Mutating a minibinder against the N-terminal domain of RimO

The target was the MTTase N-terminal domain of the ribosomal protein uS12 methylthiotransferase RimO from Clostridium botulinum.

Target sequence: IKVALVSLGCDKNRIDSELMLYKLNEEAELVKNPKEAQVIIVNTCGFIETAKEESINTILQMASYKKTHNCKVLVVTGCLTQRYKGELKELIPEMDIMLGVNDYDKLLESIKVFLK

Starting binder sequence: GLREIDRFLRRFEPTAIRLMRQGMSPRGIYLVAESLFFKRFPDPTEEMFDHFVFNAKRMLLLIWMNN

Predicted complex (target, then binder):
Amino acid sequence: IKVALVSLGCDKNRIDSELMLYKLNEEAELVKNPKEAQVIIVNTCGFIETAKEESINTILQMASYKKTHNCKVLVVTGCLTQRYKGELKELIPEMDIMLGVNDYDKLLESIKVFLK
Amino acid sequence: GLREIDRFLRRFEPTAIRLMRQGMSPRGIYLVAESLFFKRFPDPTEEMFDHFVFNAKRMLLLIWMNN
């Protein structure tokens, strides 16, 4: 099964994303293009205004891939998700898994459930 | 077309902000926008509706995150 990770914003998110990819590589084929992936992970950033916009646009675009491309599972994580979980879920029900910044260890387990 | 939908959403944005400040939920405001969209565009194509949905949700989320 193909997994894509989209890391947004800052160096901290990049480091967290690399750790996520390292753990995922044992269980799944990692792909660079989210249009090819059945599982898309968006690691959001909400530190600055432009990162908020980029995160929202990316989540909405990936959500559309559940209709137009191959996405079966959309995972959204990071600090924007931590702060705005309710509003995001109300407006974007396509998000299957929403994790905060301290829940990265739960990410792999959650995806394994969907993969099986 | 799609430019007309963009204009519709720009005109709706002040109302969305007012409704948010009055305590209406994000889903509630979206449903108001959707209702008004179908009144303005009563037989939209799938492309028109998908464009509305994407940009309405984007606008509303930014309103919450910036206010």
């Amino acid at each position: 099964i193909k997994v894509a990770l989209v890391s947004l914003g800052c160096d901290k998110n990049r480091i967290d994303s690399e750790l996520m990819l390292y753990k995922l590589n044992e269980e799944a084929e990692l792909v660079k293009n989210p249009k090819e992936a059945q599982v898309i992970i968006v690691n959001t950033c909400g530190f600055i205004e432009t990162a908020k916009e980029e995160s929202i646009n990316t989540i909405l675009q990936m959500a559309s891939y559940k209709k137009t491309h191959n996405c079966k599972v959309l995972v959204v994580t990071g600090c924007l998700t931590q702060r705005y979980k309710g509003e995001l879920k109300e407006l974007i029900p396509e998000m299957d898994i929403m994790l905060g910044v301290n829940d990265y260890d739960k990410l792999l387990e959650s995806i394994k459930v969907f993969l099986k | 077309g799609l430019r007309e939908i963009d204009r519709f959403l720009r005109r709706f944005e002040p109302t969305a902000i007012r409704l948010m400040r009055q305590g209406m939920s994000p889903r509630g405001i979206y449903l108001v926008a959707e209702s008004l969209f179908f009144k303005r565009f009563p037989d939209p194509t799938e492309e028109m509706f998908d464009h509305f949905v994407f940009n309405a949700k984007r606008m509303l989320l930014l309103i919450w995150m910036n206010n």

All structures and outcomes described here were predicted by computer, and none was measured in an experiment.

Step 1. Modeling suggested that, upon E46S, the binder retained about the same affinity for the target. Glu46, in binder helix 3, had formed a salt bridge with target Lys67, whereas serine made no lasting contact. The bridge appeared dispensable, perhaps because binder Asp50 also paired with that lysine. The starting design remained the baseline.

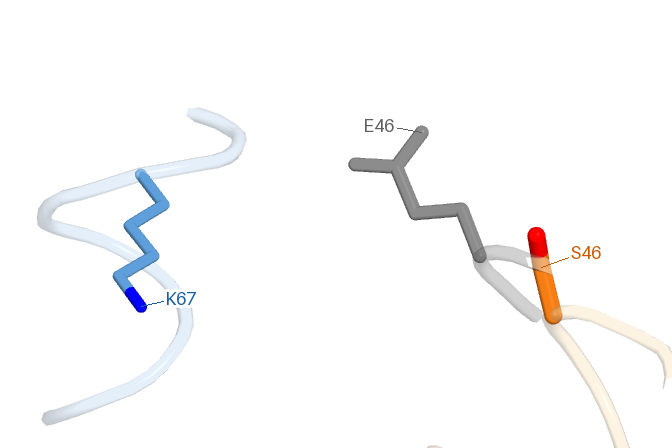
E46S beside target Lys67, with the old side chain in gray, the new one in orange and the target residue in blue. Dashes in these pictures mark polar contacts in a single prediction; only those that persist from model to model count as bonds in the text.

Step 2. Were the binder to take on R27M/M65I, the predicted result would be weaker binding. Met27, in helix 2, kept the backbone hydrogen bond to target Glu90. In helix 3, Ile65 still lay against target Ile56, Leu80 and Tyr84, but its backbone bonded to Tyr84 instead of Lys52, and binder Lys57 lost its packing with target Leu60. Branched isoleucine may have fitted less well than flexible methionine, although neither mutation was tested alone. Both were dropped.

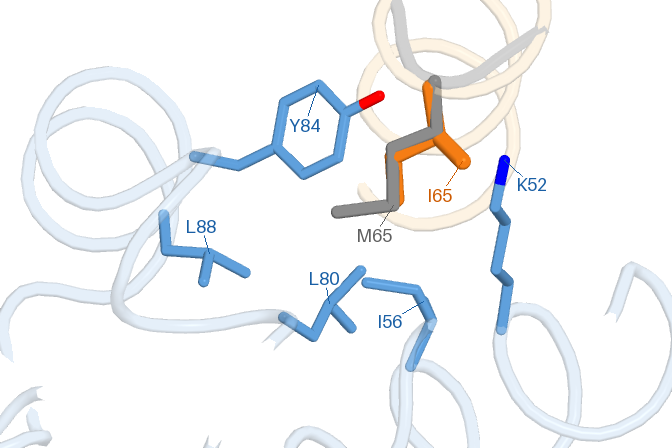
M65I among target Lys52, Ile56, Leu80, Tyr84 and Leu88.

Step 3. Versus the baseline, the F54L/L62V variant was predicted to be much the weaker binder. In helix 3, Phe54 had covered target Leu60, and Leu62 had rested against target Glu53 and Ile56. The variant could not be placed reliably on the target. Shrinking both side chains plausibly removed too much nonpolar surface, and the pair was discarded.

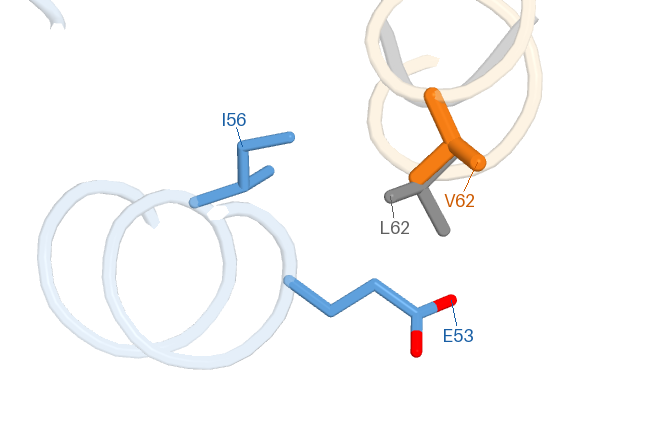
L62V beside target Glu53 and Ile56.

Step 4. The K57M/R58T mutant was expected to bind far less avidly than the baseline. Lys57, in binder helix 3, had lain along target Leu60 and Leu91 and hydrogen-bonded to the Leu91 backbone, while its neighbor Arg58 bonded to target Asn57. Methionine has no side-chain donor and threonine has little reach, which may explain why no dependable binding mode emerged. Neither was kept.

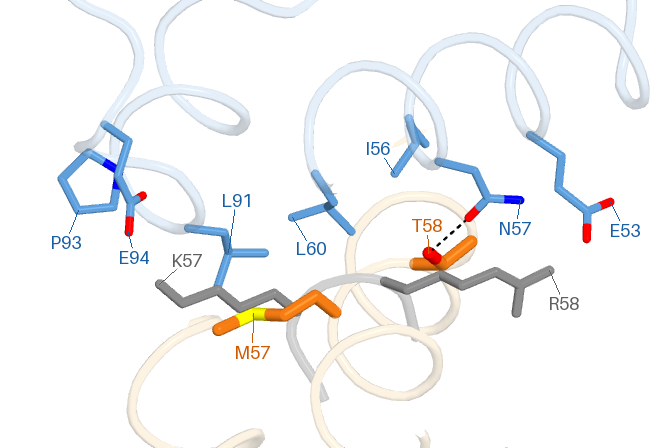
K57M/R58T with target Glu53, Asn57, Leu60 and Leu91.

Step 5. With K57W, the modeled hold of the binder on the target loosened greatly. The complex became too uncertain for contacts to be assigned. A bulky, rigid indole presumably could not copy lysine, which combined slender packing with a bond to the backbone of target Leu91. The baseline stood.

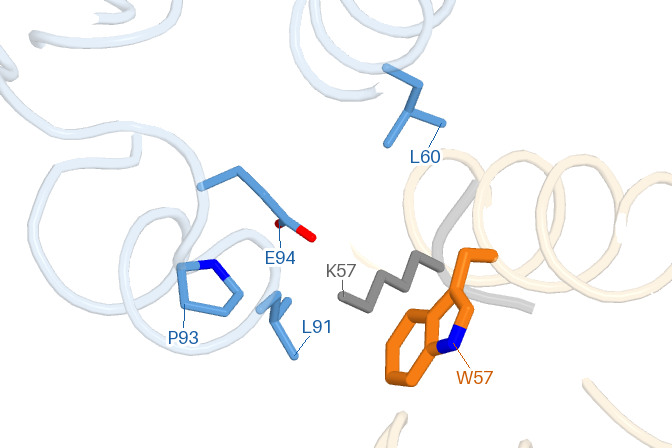
K57W with target Leu60, Leu91, Pro93 and Glu94.

Step 6. The binder bearing R27V/D50E underperformed the baseline in the prediction. Val27 lost the backbone hydrogen bond to target Glu90 and only grazed that residue and Leu91. Binder Glu50 preserved the salt bridge to target Lys67, and binder Met65 gained a backbone bond to target Tyr84. The contacts hinted at position 27, but the two effects could not be separated. Both mutations were dropped.

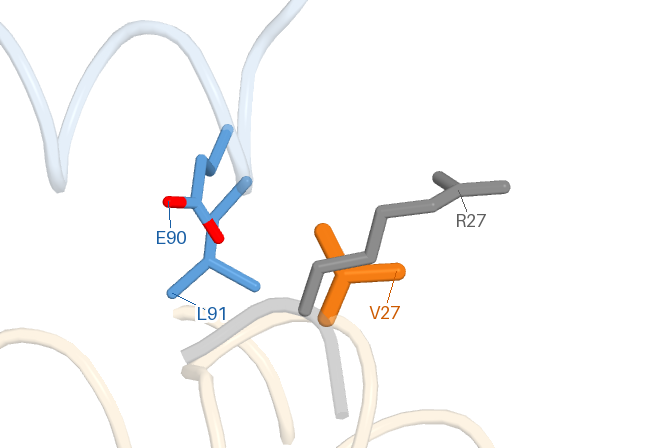
R27V beside target Glu90 and Leu91.

Step 7. Modeling suggested that, upon P26Y/K57M, the binder lost much of its affinity. Pro26, in helix 2, had nestled against target Glu87, Glu90 and Leu91, but the variant had no trustworthy position on the target. The bulk of tyrosine, the loss of the lysine's hydrogen bond, or both could have been responsible. The baseline was unchanged.

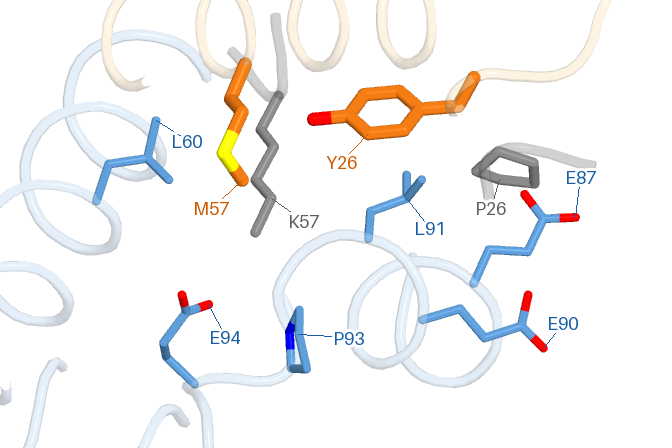
P26Y/K57M with target Leu60, Glu87, Glu90 and Leu91.

Step 8. Were the binder to take on F54Y, the computed result would be a decline in binding. Tyr54 kept the packing against target Leu60 and added a hydrogen bond to the backbone of target Asn57, so the contacts did not explain the decline. Stripping water from the hydroxyl may have cost more than the bond repaid. Phe54 stayed.

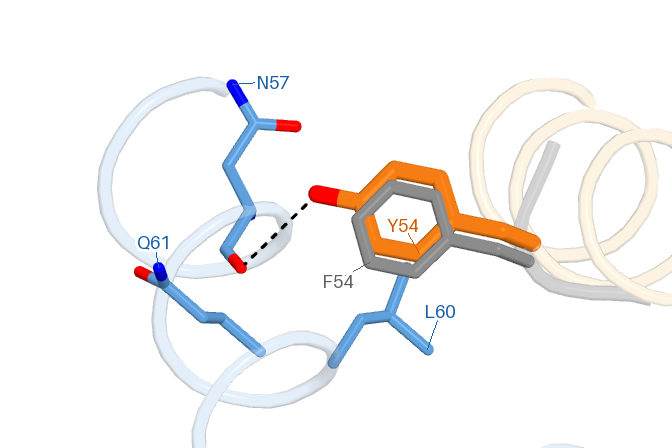
F54Y beside target Asn57, Leu60 and Gln61.

Step 9. Versus the baseline, the P26Y/R58N variant was modeled as a far weaker binder. It replaced both the compact proline beside target Leu91 and the long arginine that had reached target Asn57. No reliable complex was obtained, leaving the share of each mutation unknown, and neither was carried forward.

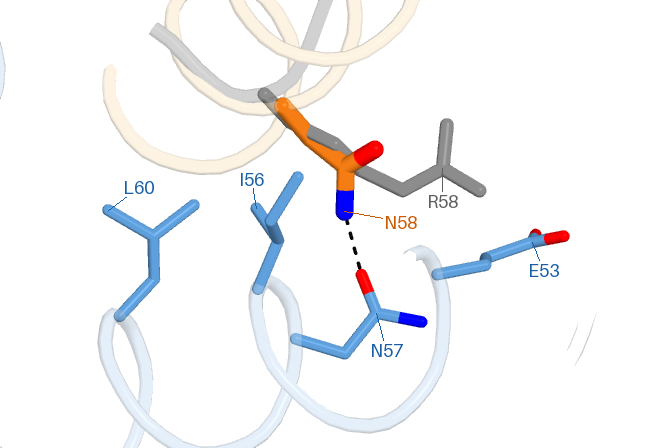
R58N with target Glu53, Ile56, Asn57 and Leu60.

Step 10. The K57R mutant was expected to bind more avidly than the baseline. Like lysine, Arg57 lay against target Leu60 and bonded to the backbone of target Leu91, but it also formed a salt bridge with target Glu94. Its longer reach and broad guanidinium group probably let it serve both polar partners at once. This variant became the baseline.

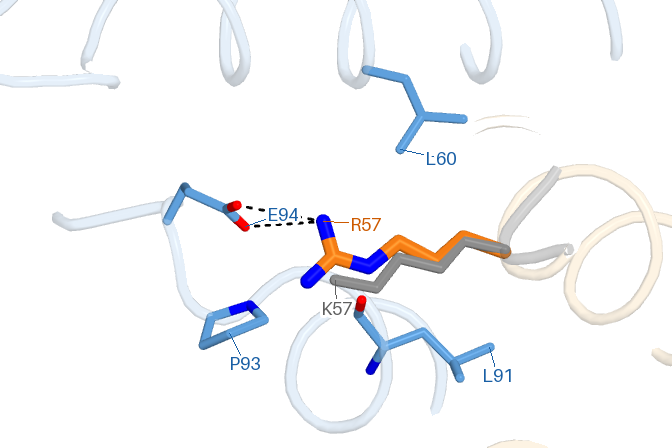
K57R with target Leu60, Leu91, Pro93 and Glu94.

Step 11. With P26Y alone, the predicted hold on the target loosened sharply. The proline's fit against target Glu87, Glu90 and Leu91 gave way to an undefined binding mode, suggesting too little room for an aromatic ring. This mutation could therefore have sufficed for the losses in steps 7 and 9, without clearing its partners there. Pro26 was retained.

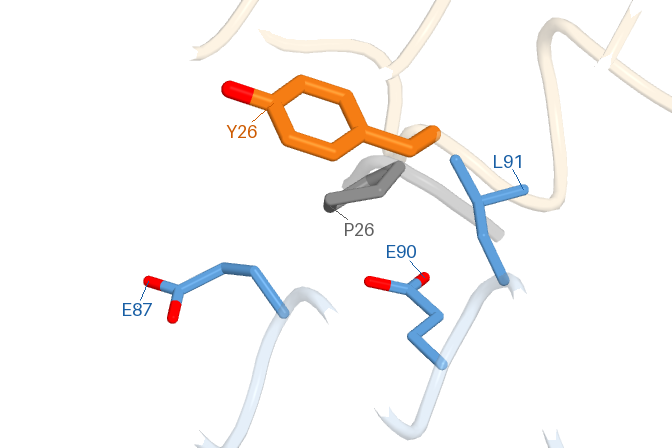
P26Y beside target Glu87, Glu90 and Leu91.

Step 12. The binder bearing M20K/F38L outperformed the baseline in the model. Neither position 20, in helix 1, nor position 38, in helix 2, touched the target consistently before or after. The only interface change was that binder Met65 ceased to pack against target Lys52, so the contacts offered no clear explanation. Both mutations joined K57R in the baseline.

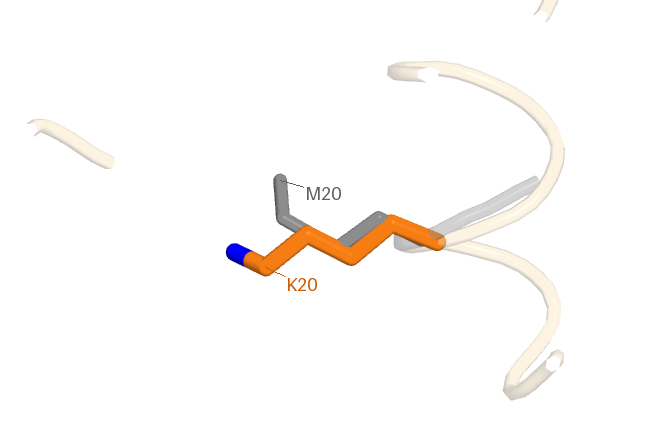
M20K, with no target residue near enough to be drawn.

Step 13. Modeling suggested that, upon R27M/L61F, the binder lost a great deal of affinity. Leu61, in helix 3, had sat among target Ile56, Glu87, Leu88, Leu91 and Ile92. Phenylalanine exchanged Glu87 and Leu91 for target Ile59 and Leu80. Target Glu90 touched Met27 but lost its hydrogen bond there and its packing with binder Pro26, and binder Asp50 parted from target Lys67. Such scattered losses suggested that the binder had shifted. The pair was rejected.

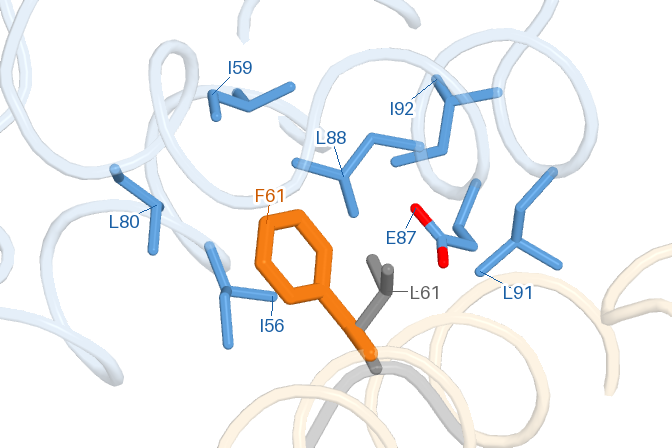
L61F among target Ile56, Ile59, Leu80, Glu87, Leu88, Leu91 and Ile92.

Step 14. Were the binder to take on R57K/L61F, the predicted result would be a large loss of binding. Reverting to lysine gave up target Glu94 and Leu60, while Phe61 repacked as in step 13. Binder Pro26 and Arg27 lost contacts with target Glu90, and binder Glu46 lost its bridge to target Lys67. New contacts from binder Trp64 to target Tyr84 and from binder Asn66 to target Lys52 did not compensate. Suspicion of L61F grew, although it was never tested alone, and the baseline stood.

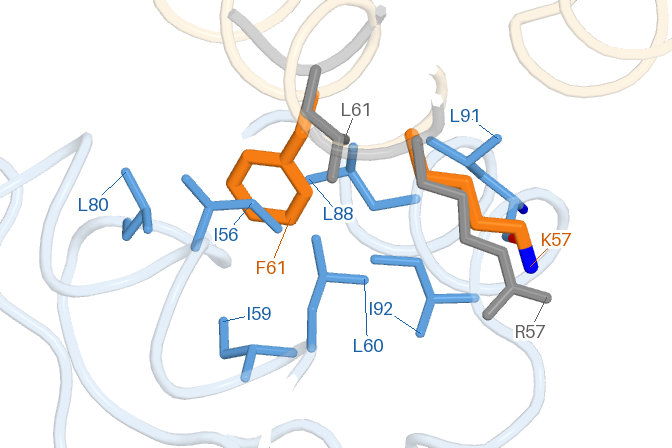
R57K/L61F with target Ile56, Leu60, Leu88, Leu91 and Ile92.

Step 15. Versus the baseline, the K39R/W64F variant was predicted to be the stronger binder. Position 39, in helix 2, made no lasting target contact with either residue. Phe64, near the end of helix 3, leaned on target Glu87 as tryptophan had. A smaller ring apparently sufficed, but the contacts did not reveal which mutation helped. Both entered the baseline.

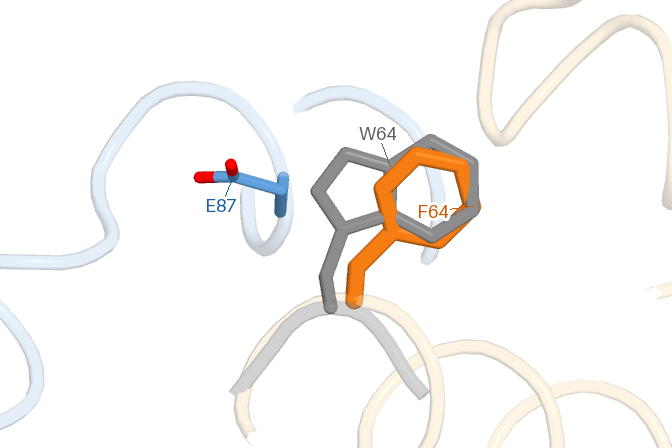
W64F beside target Glu87.

Step 16. The P44H mutant was expected to bind about as well as the baseline. Neither residue at this binder loop position engaged the target steadily, which fitted the neutral outcome. The mutation was not adopted.

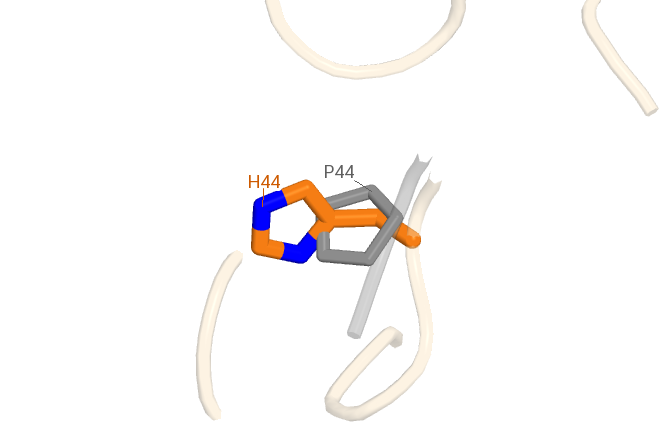
P44H, with no target residue near enough to be drawn.

Step 17. With F54I/M65D, the computed hold on the target loosened greatly. Ile54 still touched target Leu60. Asp65 formed salt bridges with target Lys52 and Arg83, but it abandoned methionine's packing against target Ile56, Leu80, Tyr84 and Leu88 and approached the like charge of target Glu49. Binder Leu61 and Asn66 gained contacts with target Tyr84 and Arg83, respectively, while binder Leu62 left target Glu53. The new bridges probably could not repay the lost packing, though F54I may also have contributed. Neither mutation was kept.

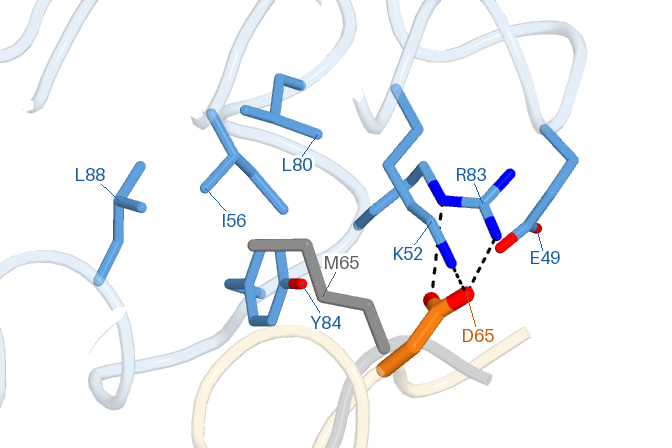
M65D with target Glu49, Lys52, Ile56, Leu80, Arg83 and Tyr84.

The best design was that of step 15, which carried M20K/F38L/K39R/K57R/W64F. Its interface was modeled with confidence, and it was predicted to bind far better than the starting design.

Final binder sequence: GLREIDRFLRRFEPTAIRLKRQGMSPRGIYLVAESLFLRRFPDPTEEMFDHFVFNARRMLLLIFMNN

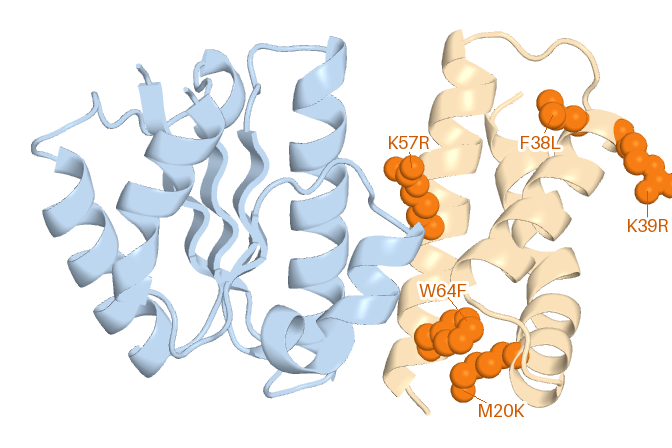
The final complex, with the target in pale blue, the binder in pale orange and the side chains that differ from the start as orange spheres.

The predictions favored a binder whose helix 3 laid nonpolar side chains across the target's hydrophobic patch: Phe54 on target Leu60, binder Leu60 on target Leu91, Leu61 and Leu62 around target Ile56, and flexible Met65 against target Leu80, Tyr84 and Leu88. Phenylalanine sufficed at binder position 64. From helix 2, the predictions favored compact Pro26 and the backbone bond between Arg27 and target Glu90.

Around this core, they favored long, positive side chains, with binder Arg57 reaching target Glu94 and the Leu91 backbone, and binder Arg58 reaching target Glu53 and Asn57. Binder Asn66 bonded to target Glu49, and binder Asp50 and the replaceable Glu46 paired with target Lys67. Single mutations argued against tyrosine at binder positions 26 and 54 and tryptophan at 57. Paired mutations argued, less directly, against phenylalanine at 61, branching or negative charge at 65, nonpolar residues at 27 and 57, and shorter side chains at 54, 58 and 62.